A phenylalanine on a loop, beside a methionine-rich sheet, marked the site on the target, a TfoX N-terminal domain-containing protein from Micrococcales. The binder was a 76-residue minibinder. All structures and effects described here were model predictions, unverified by measurement.

Target sequence: MAYDEVLAHRIREILADEPDLTERAMFGGLGFMLSGHMAAAAGSGGDVMVRVDPADAAEHHASGLVEPMIMRGKEMAGWMEAPADAVATDEALAQVVGWGVAYVRTLPPKVKKPKAR

Starting binder sequence: EEDLFDKIEKGYKENFANKKSKSFTIKYKGKEIVLDKENPFSYVEQHVGDPEIKDDIQTALPMMMMFGGFDDEDEQ

Each mutant was compared with the parent, the best design up to that point. Replacements always refer to the binder.

Under p.Met63Gln and p.Asp72Glu, the interface was predicted to become weaker. Met63, on binder helix 3, had nestled among target Met26, Gly29, Met38, Ala41 and Met49. Glutamine kept the methionines but lost Gly29 and Ala41, and its amide probably suited this nonpolar pocket poorly. Binder loop position 72 only grazed target Arg72 in either form.

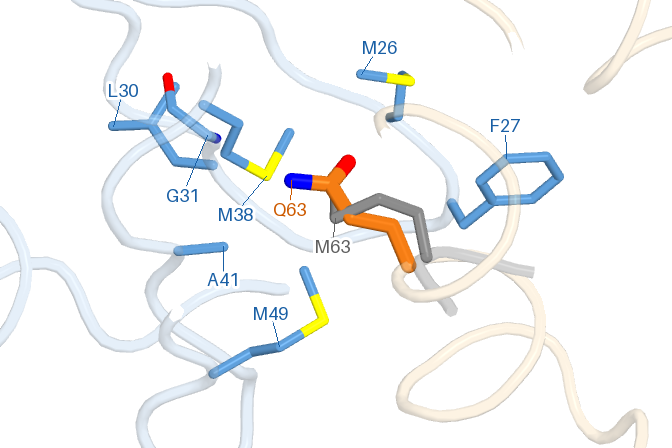
p.Met63Gln among target Met26, Met38, Ala41 and Met49, with the old side chain gray, the new one orange and target residues blue. Here and below, any dashes link polar atoms that lie close in one sampled model; the text goes by what most predictions agree on, which may be fewer bonds.

When p.Glu52Leu, p.Asp55Phe and p.Ala60Arg were introduced, predicted binding declined sharply. On helix 3, Glu52 had rested against target Lys110, Asp55 had bonded to target His37, Arg51 and Lys110, and Ala60 had met target Met26. The mutant could not be placed reliably, so lost charge pairing and crowding by arginine remained conjectures.

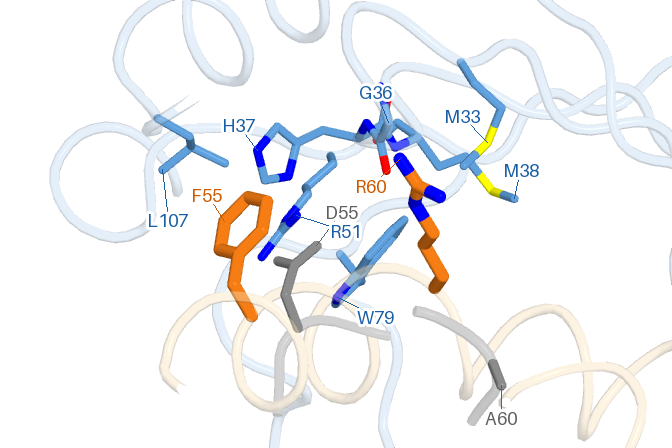
p.Asp55Phe and p.Ala60Arg, laid onto the parent's pose, near target Met33, His37, Met38 and Arg51.

The computed consequence of p.Tyr12Gly and p.Glu52Gln was preserved binding. Glycine removed a helix 1 contact with target Phe27, while Gln52 stayed against target Lys110 and added a hydrogen bond to the Val111 backbone. Binder Met65 also lost some packing. Gains and losses may have cancelled, and the parent was retained.

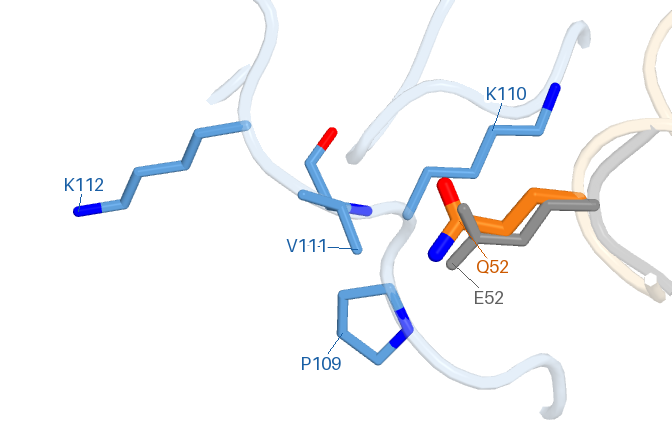
p.Glu52Gln beside target Lys110, Val111 and Lys112.

The replacements p.Lys54Ala, p.Met65Asn and p.Phe70Tyr were expected to leave the complex about as stable, and were not kept. Position 54 had no steady partner. Met65 had spanned target Met69, Ile70, Met71 and Met76, whereas asparagine reached only Met71, from which binder loop position 70 drew back. New contacts with target Arg72, Lys74 and Val111 perhaps compensated.

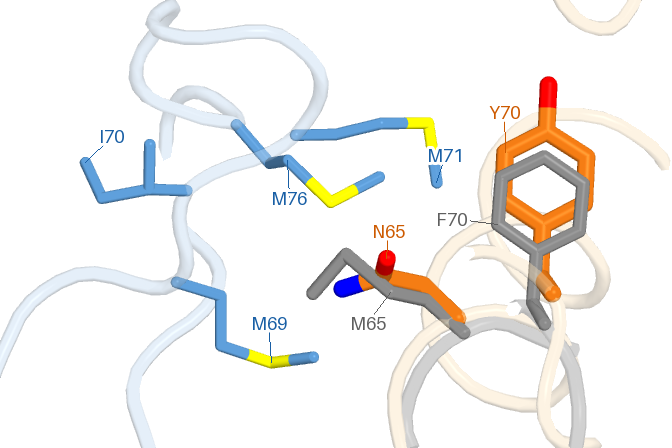
p.Met65Asn and p.Phe70Tyr beside target Met69, Ile70, Met71 and Met76.

What p.Tyr12Phe and p.Glu38Asp produced in the model was essentially unaltered binding. The ring at position 12 still met target Phe27 without its hydroxyl. Loop residue Asp38 turned a glancing contact with target Arg72 into a salt bridge, but with no net benefit the parent stood.

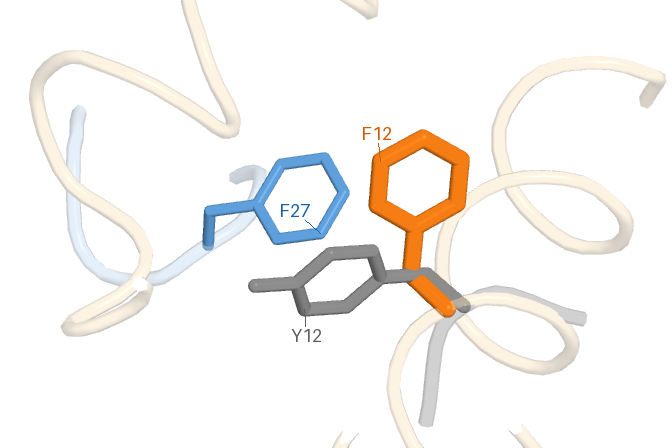
p.Tyr12Phe beside target Phe27.

Under p.Pro62Ala, p.Met65Asn and p.Asp71Glu, the interface was predicted to become stronger, and this mutant became the parent. Ala62 kept proline's contacts with target Met49 and Trp79 but released Met69 and Met76. Asn65 lay against target Met69, Met71 and Met76 and hydrogen-bonded to the Ile70 backbone, while Glu71 newly brushed target Arg72. Removing proline may have relaxed helix 3 and positioned the asparagine, which had made no such bond earlier, although no replacement was tested alone.

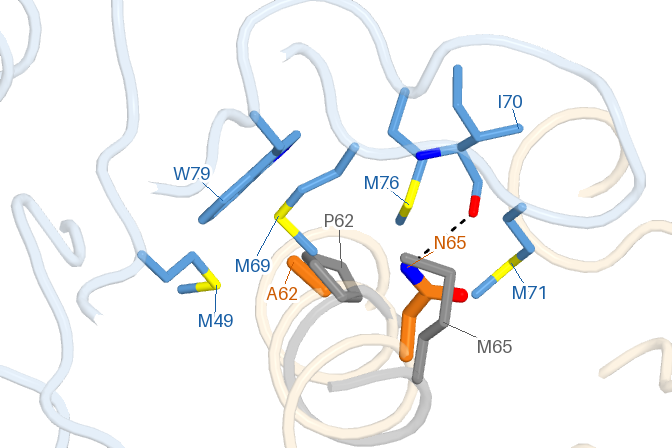
p.Met65Asn and p.Pro62Ala among target Met49, Ile70, Met71 and Trp79.

When p.Glu9Leu and p.Phe67Leu entered this parent, modelled binding declined. Glu9 had touched target Met26 and Phe27 and hydrogen-bonded to the Phe27 backbone, none of which leucine maintained. Phe67 had covered target Gly29, Ala41, Ala42, Gly43 and Met49, whereas Leu67 shifted to Phe27 and Gly28. A broad ring probably fitted that floor of small residues better.

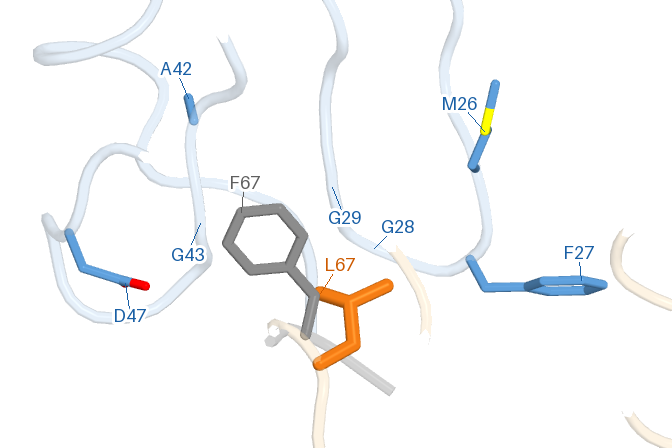
p.Phe67Leu near target Phe27, Gly28, Gly29, Ala42 and Gly43.

The predicted consequence of p.Phe5Tyr, p.Ala62Gly and p.Met66Glu was greatly weakened binding. Met66 had lain along target Asp47, Val48, Met49, Met69 and Glu81, so glutamate brought a presumably repulsive charge close to both acids. Gly62 lost target Trp79 and scarcely reached Met49. On helix 1, Tyr5 exchanged target Met33 for Phe27, and the binder's salt bridges to target Arg24 disappeared.

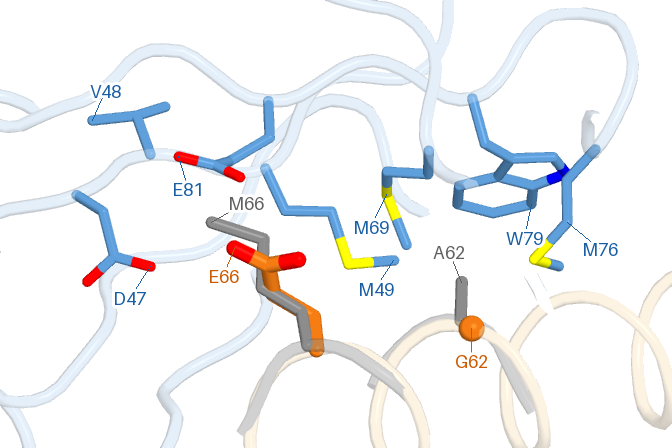
p.Met66Glu and p.Ala62Gly near target Asp47, Met49, Trp79 and Glu81.

Together, p.Phe5Lys, p.Lys13Phe and p.Asp55Phe were expected to weaken the complex severely. Lys5 lost the former ring's contacts with target Arg24 and Met33, and position 13 let go of target Phe27. Phe55 merely skimmed target Arg51, forfeiting aspartate's hydrogen bond and salt bridges. Both mutants carrying Phe55 thus fared badly, suggesting that this basic patch preferred an acid.

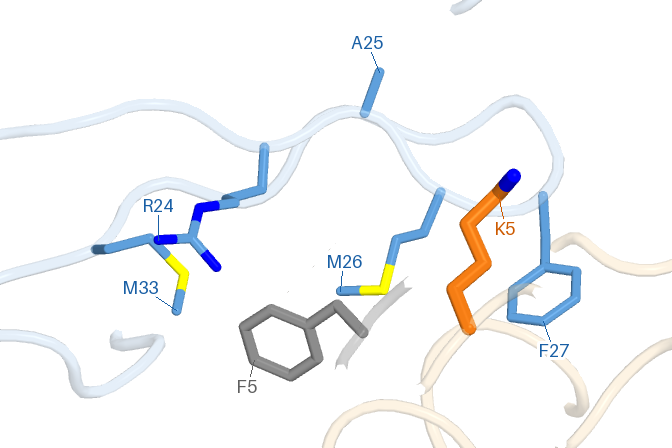
p.Phe5Lys beside target Arg24, Met26, Phe27 and Met33.

What p.Tyr12Glu, p.Lys29Leu and p.Asn65Ser produced was much weaker predicted binding. Position 12 left target Phe27 for a salt bridge with Arg72, and Leu29 removed a positive charge near target Lys112. Ser65 retained only target Met76, perhaps being too short to reach the Ile70 backbone as asparagine had.

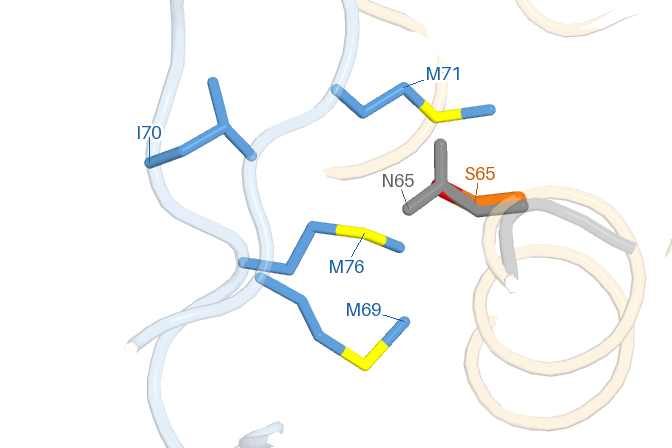
p.Asn65Ser beside target Met69, Ile70, Met71 and Met76.

Under p.Met66Tyr and p.Phe70Ile, the modelled interface became weaker. Tyr66 kept methionine's partners and added a hydrogen bond to target Asp47, while position 70 had no steady contact before or after. These local contacts did not explain the decline, although binder Lys37 and Glu38 lost backbone hydrogen bonds to target Arg72.

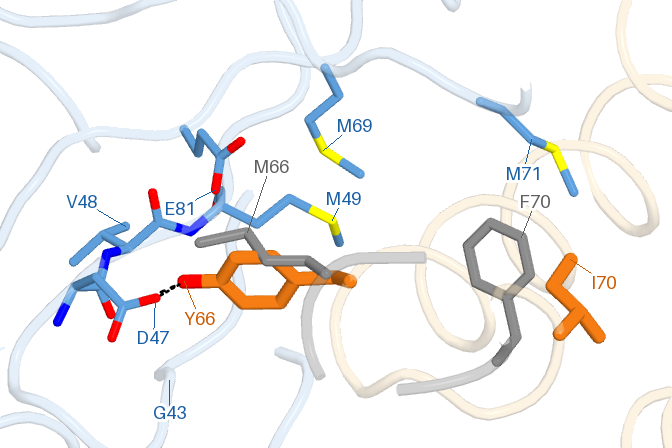
p.Met66Tyr and p.Phe70Ile near target Asp47, Met49, Met71 and Glu81.

When p.Glu1His and p.Glu75Asn were introduced, predicted binding improved, and both were carried forward. Neither terminal glutamate had held the target steadily, nor did His1, and Asn75 only grazed target Arg72. Binder Leu61 gained contact with target Met71, but the contacts offered little further explanation.

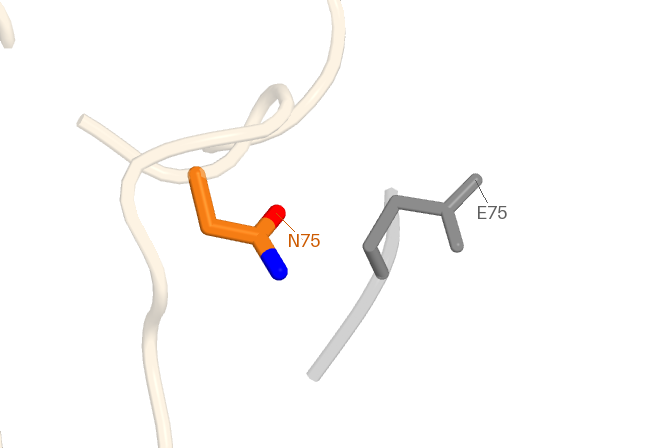
p.Glu75Asn, with the old binder laid onto the new pose and no target residue close enough to draw.

The computed consequence of p.Glu38Asn, p.Gln58Met and p.Ala62Pro was much weaker binding. Position 38 remained marginal to target Arg72, and the Met58 backbone gained a hydrogen bond to target Trp79. Pro62 recovered target Met69 and Met76, but binder Asn65 lost Met76 and binder Phe41 lost Trp79. This fitted, without proving, the idea that proline compromised the seating of helix 3.

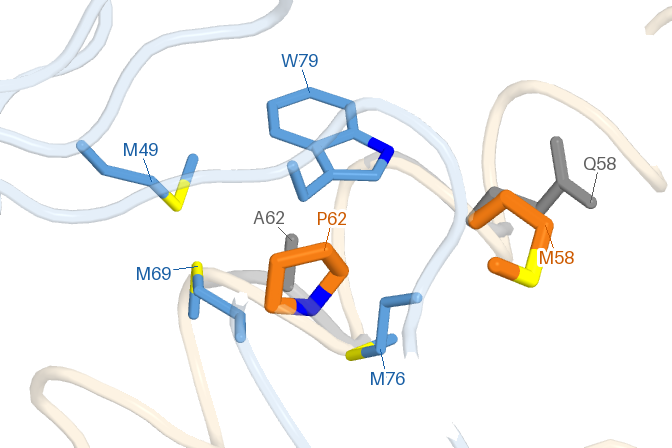
p.Ala62Pro and p.Gln58Met near target Met49, Met69, Met76 and Trp79.

The pair p.Glu9Met and p.Asp56Pro was expected to weaken the complex greatly, and no dependable bound arrangement emerged. In the parent, Glu9 had bonded to the backbone of target Phe27, and Asp56 had paired with target Lys110. Both carboxylates were removed, and proline may also have distorted helix 3.

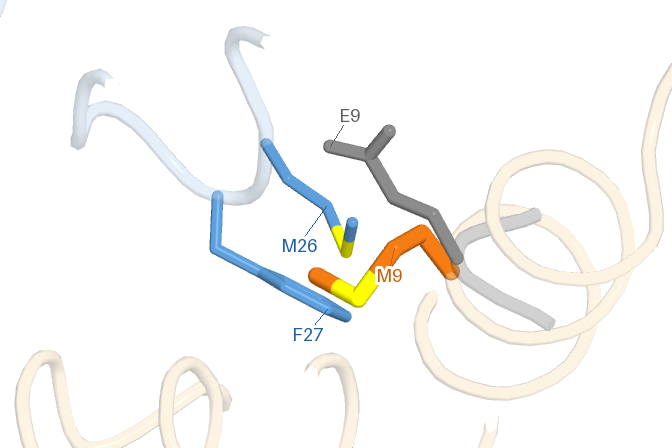
p.Glu9Met, laid onto the parent's pose, beside target Met26 and Phe27.

What p.Tyr12Phe produced on its own was far weaker predicted binding. A faint contact with target Phe27 vanished, binder Phe5 lost target Arg24 and Met33, and binder Asp6 lost its salt bridge to Arg24. Helix 1 may have shifted, but the earlier tolerance of phenylalanine and glycine here argued against a general need for the hydroxyl.

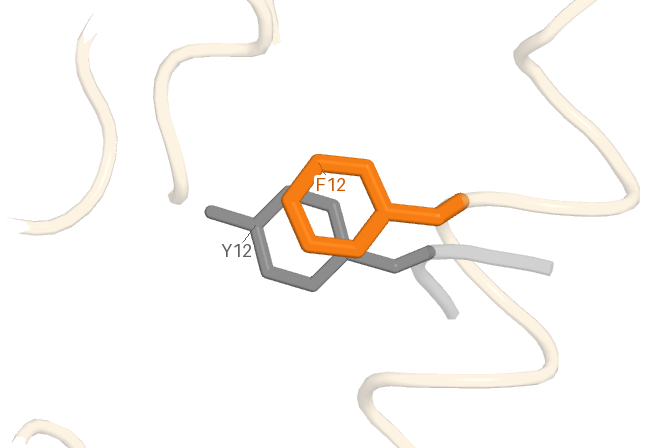
p.Tyr12Phe, with the old binder laid onto the new pose and no target residue within drawing range.

Under p.Lys29Glu, the interface was predicted to become stronger, and the mutant became the parent. The loop lysine had lacked a steady partner, whereas glutamate lay against target Lys112 and formed a salt bridge with it. Binder His1 and Asp3 also engaged target Lys115. This lone charge reversal probably helped secure the target's basic tail.

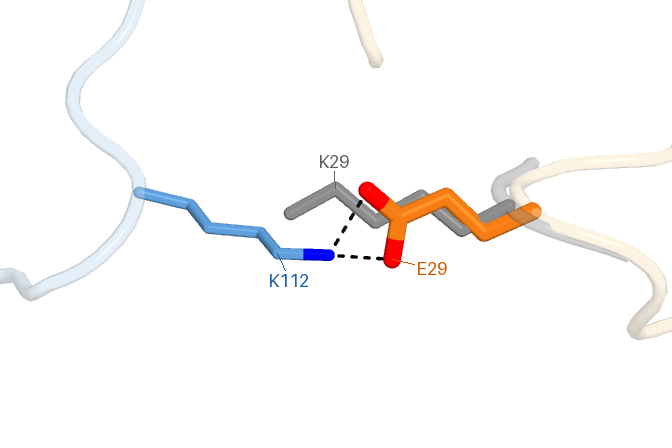
p.Lys29Glu beside target Lys112.

When p.Tyr12Phe and p.Glu73Leu were introduced, computed binding held steady, and neither was kept. Position 12 lost its faint contact with target Phe27, binder Phe67 also parted from that ring, and loop position 73 remained unengaged. The earlier cost of Phe12 therefore seemed to depend on the surrounding sequence.

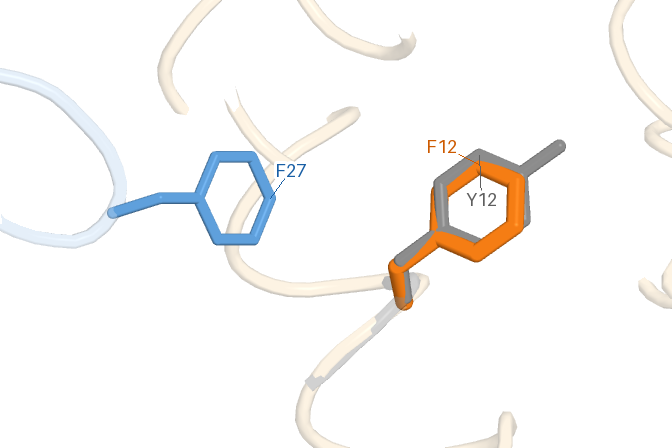
p.Tyr12Phe near target Phe27.

The best design combined p.Glu1His, p.Lys29Glu, p.Pro62Ala, p.Met65Asn, p.Asp71Glu and p.Glu75Asn. It had a confidently modelled interface and was predicted to bind far better than the starting binder.

Final binder sequence: HEDLFDKIEKGYKENFANKKSKSFTIKYEGKEIVLDKENPFSYVEQHVGDPEIKDDIQTALAMMNMFGGFEDEDNQ

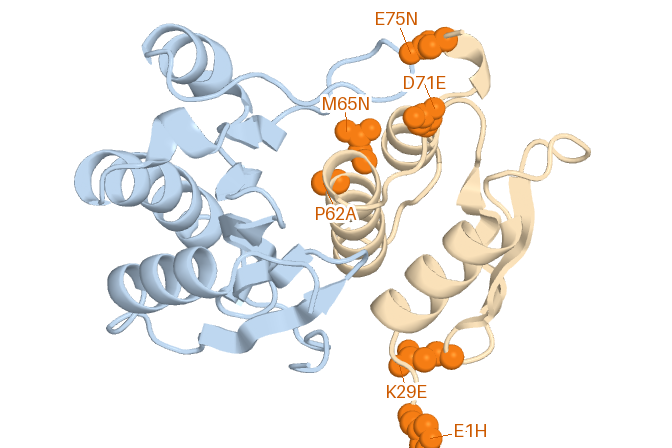
The final complex, with the target pale blue, the binder pale orange and side chains differing from the start as orange spheres.

Overall, the predictions favored a largely nonpolar helix 3 against the target's sheet, with binder Met63 in the methionine-lined pocket, Phe67 over the glycine and alanine floor, and uncharged Met66 beside target Asp47 and Glu81. Binder Ala62 was favored in company with Asn65, which bonded to the target backbone. On helix 1, they favored Phe5 against target Arg24, Met26 and Met33, and Glu9 at the backbone of target Phe27. Around this core, binder acids matched the target's basic rim: Asp3 and Asp6 for Arg24, Asp55 for Arg51 and Lys110, Asp56 for Lys110, and Glu29 for Lys112.

The predictions disfavored mutants that added proline to helix 3, put polar or charged side chains at binder positions 5, 63 or 66, shrank Phe67 or Asn65, or removed the acids at 9, 55 or 56. Most of these preferences were inferred from combined replacements, and among the gains only that of Glu29 was isolated.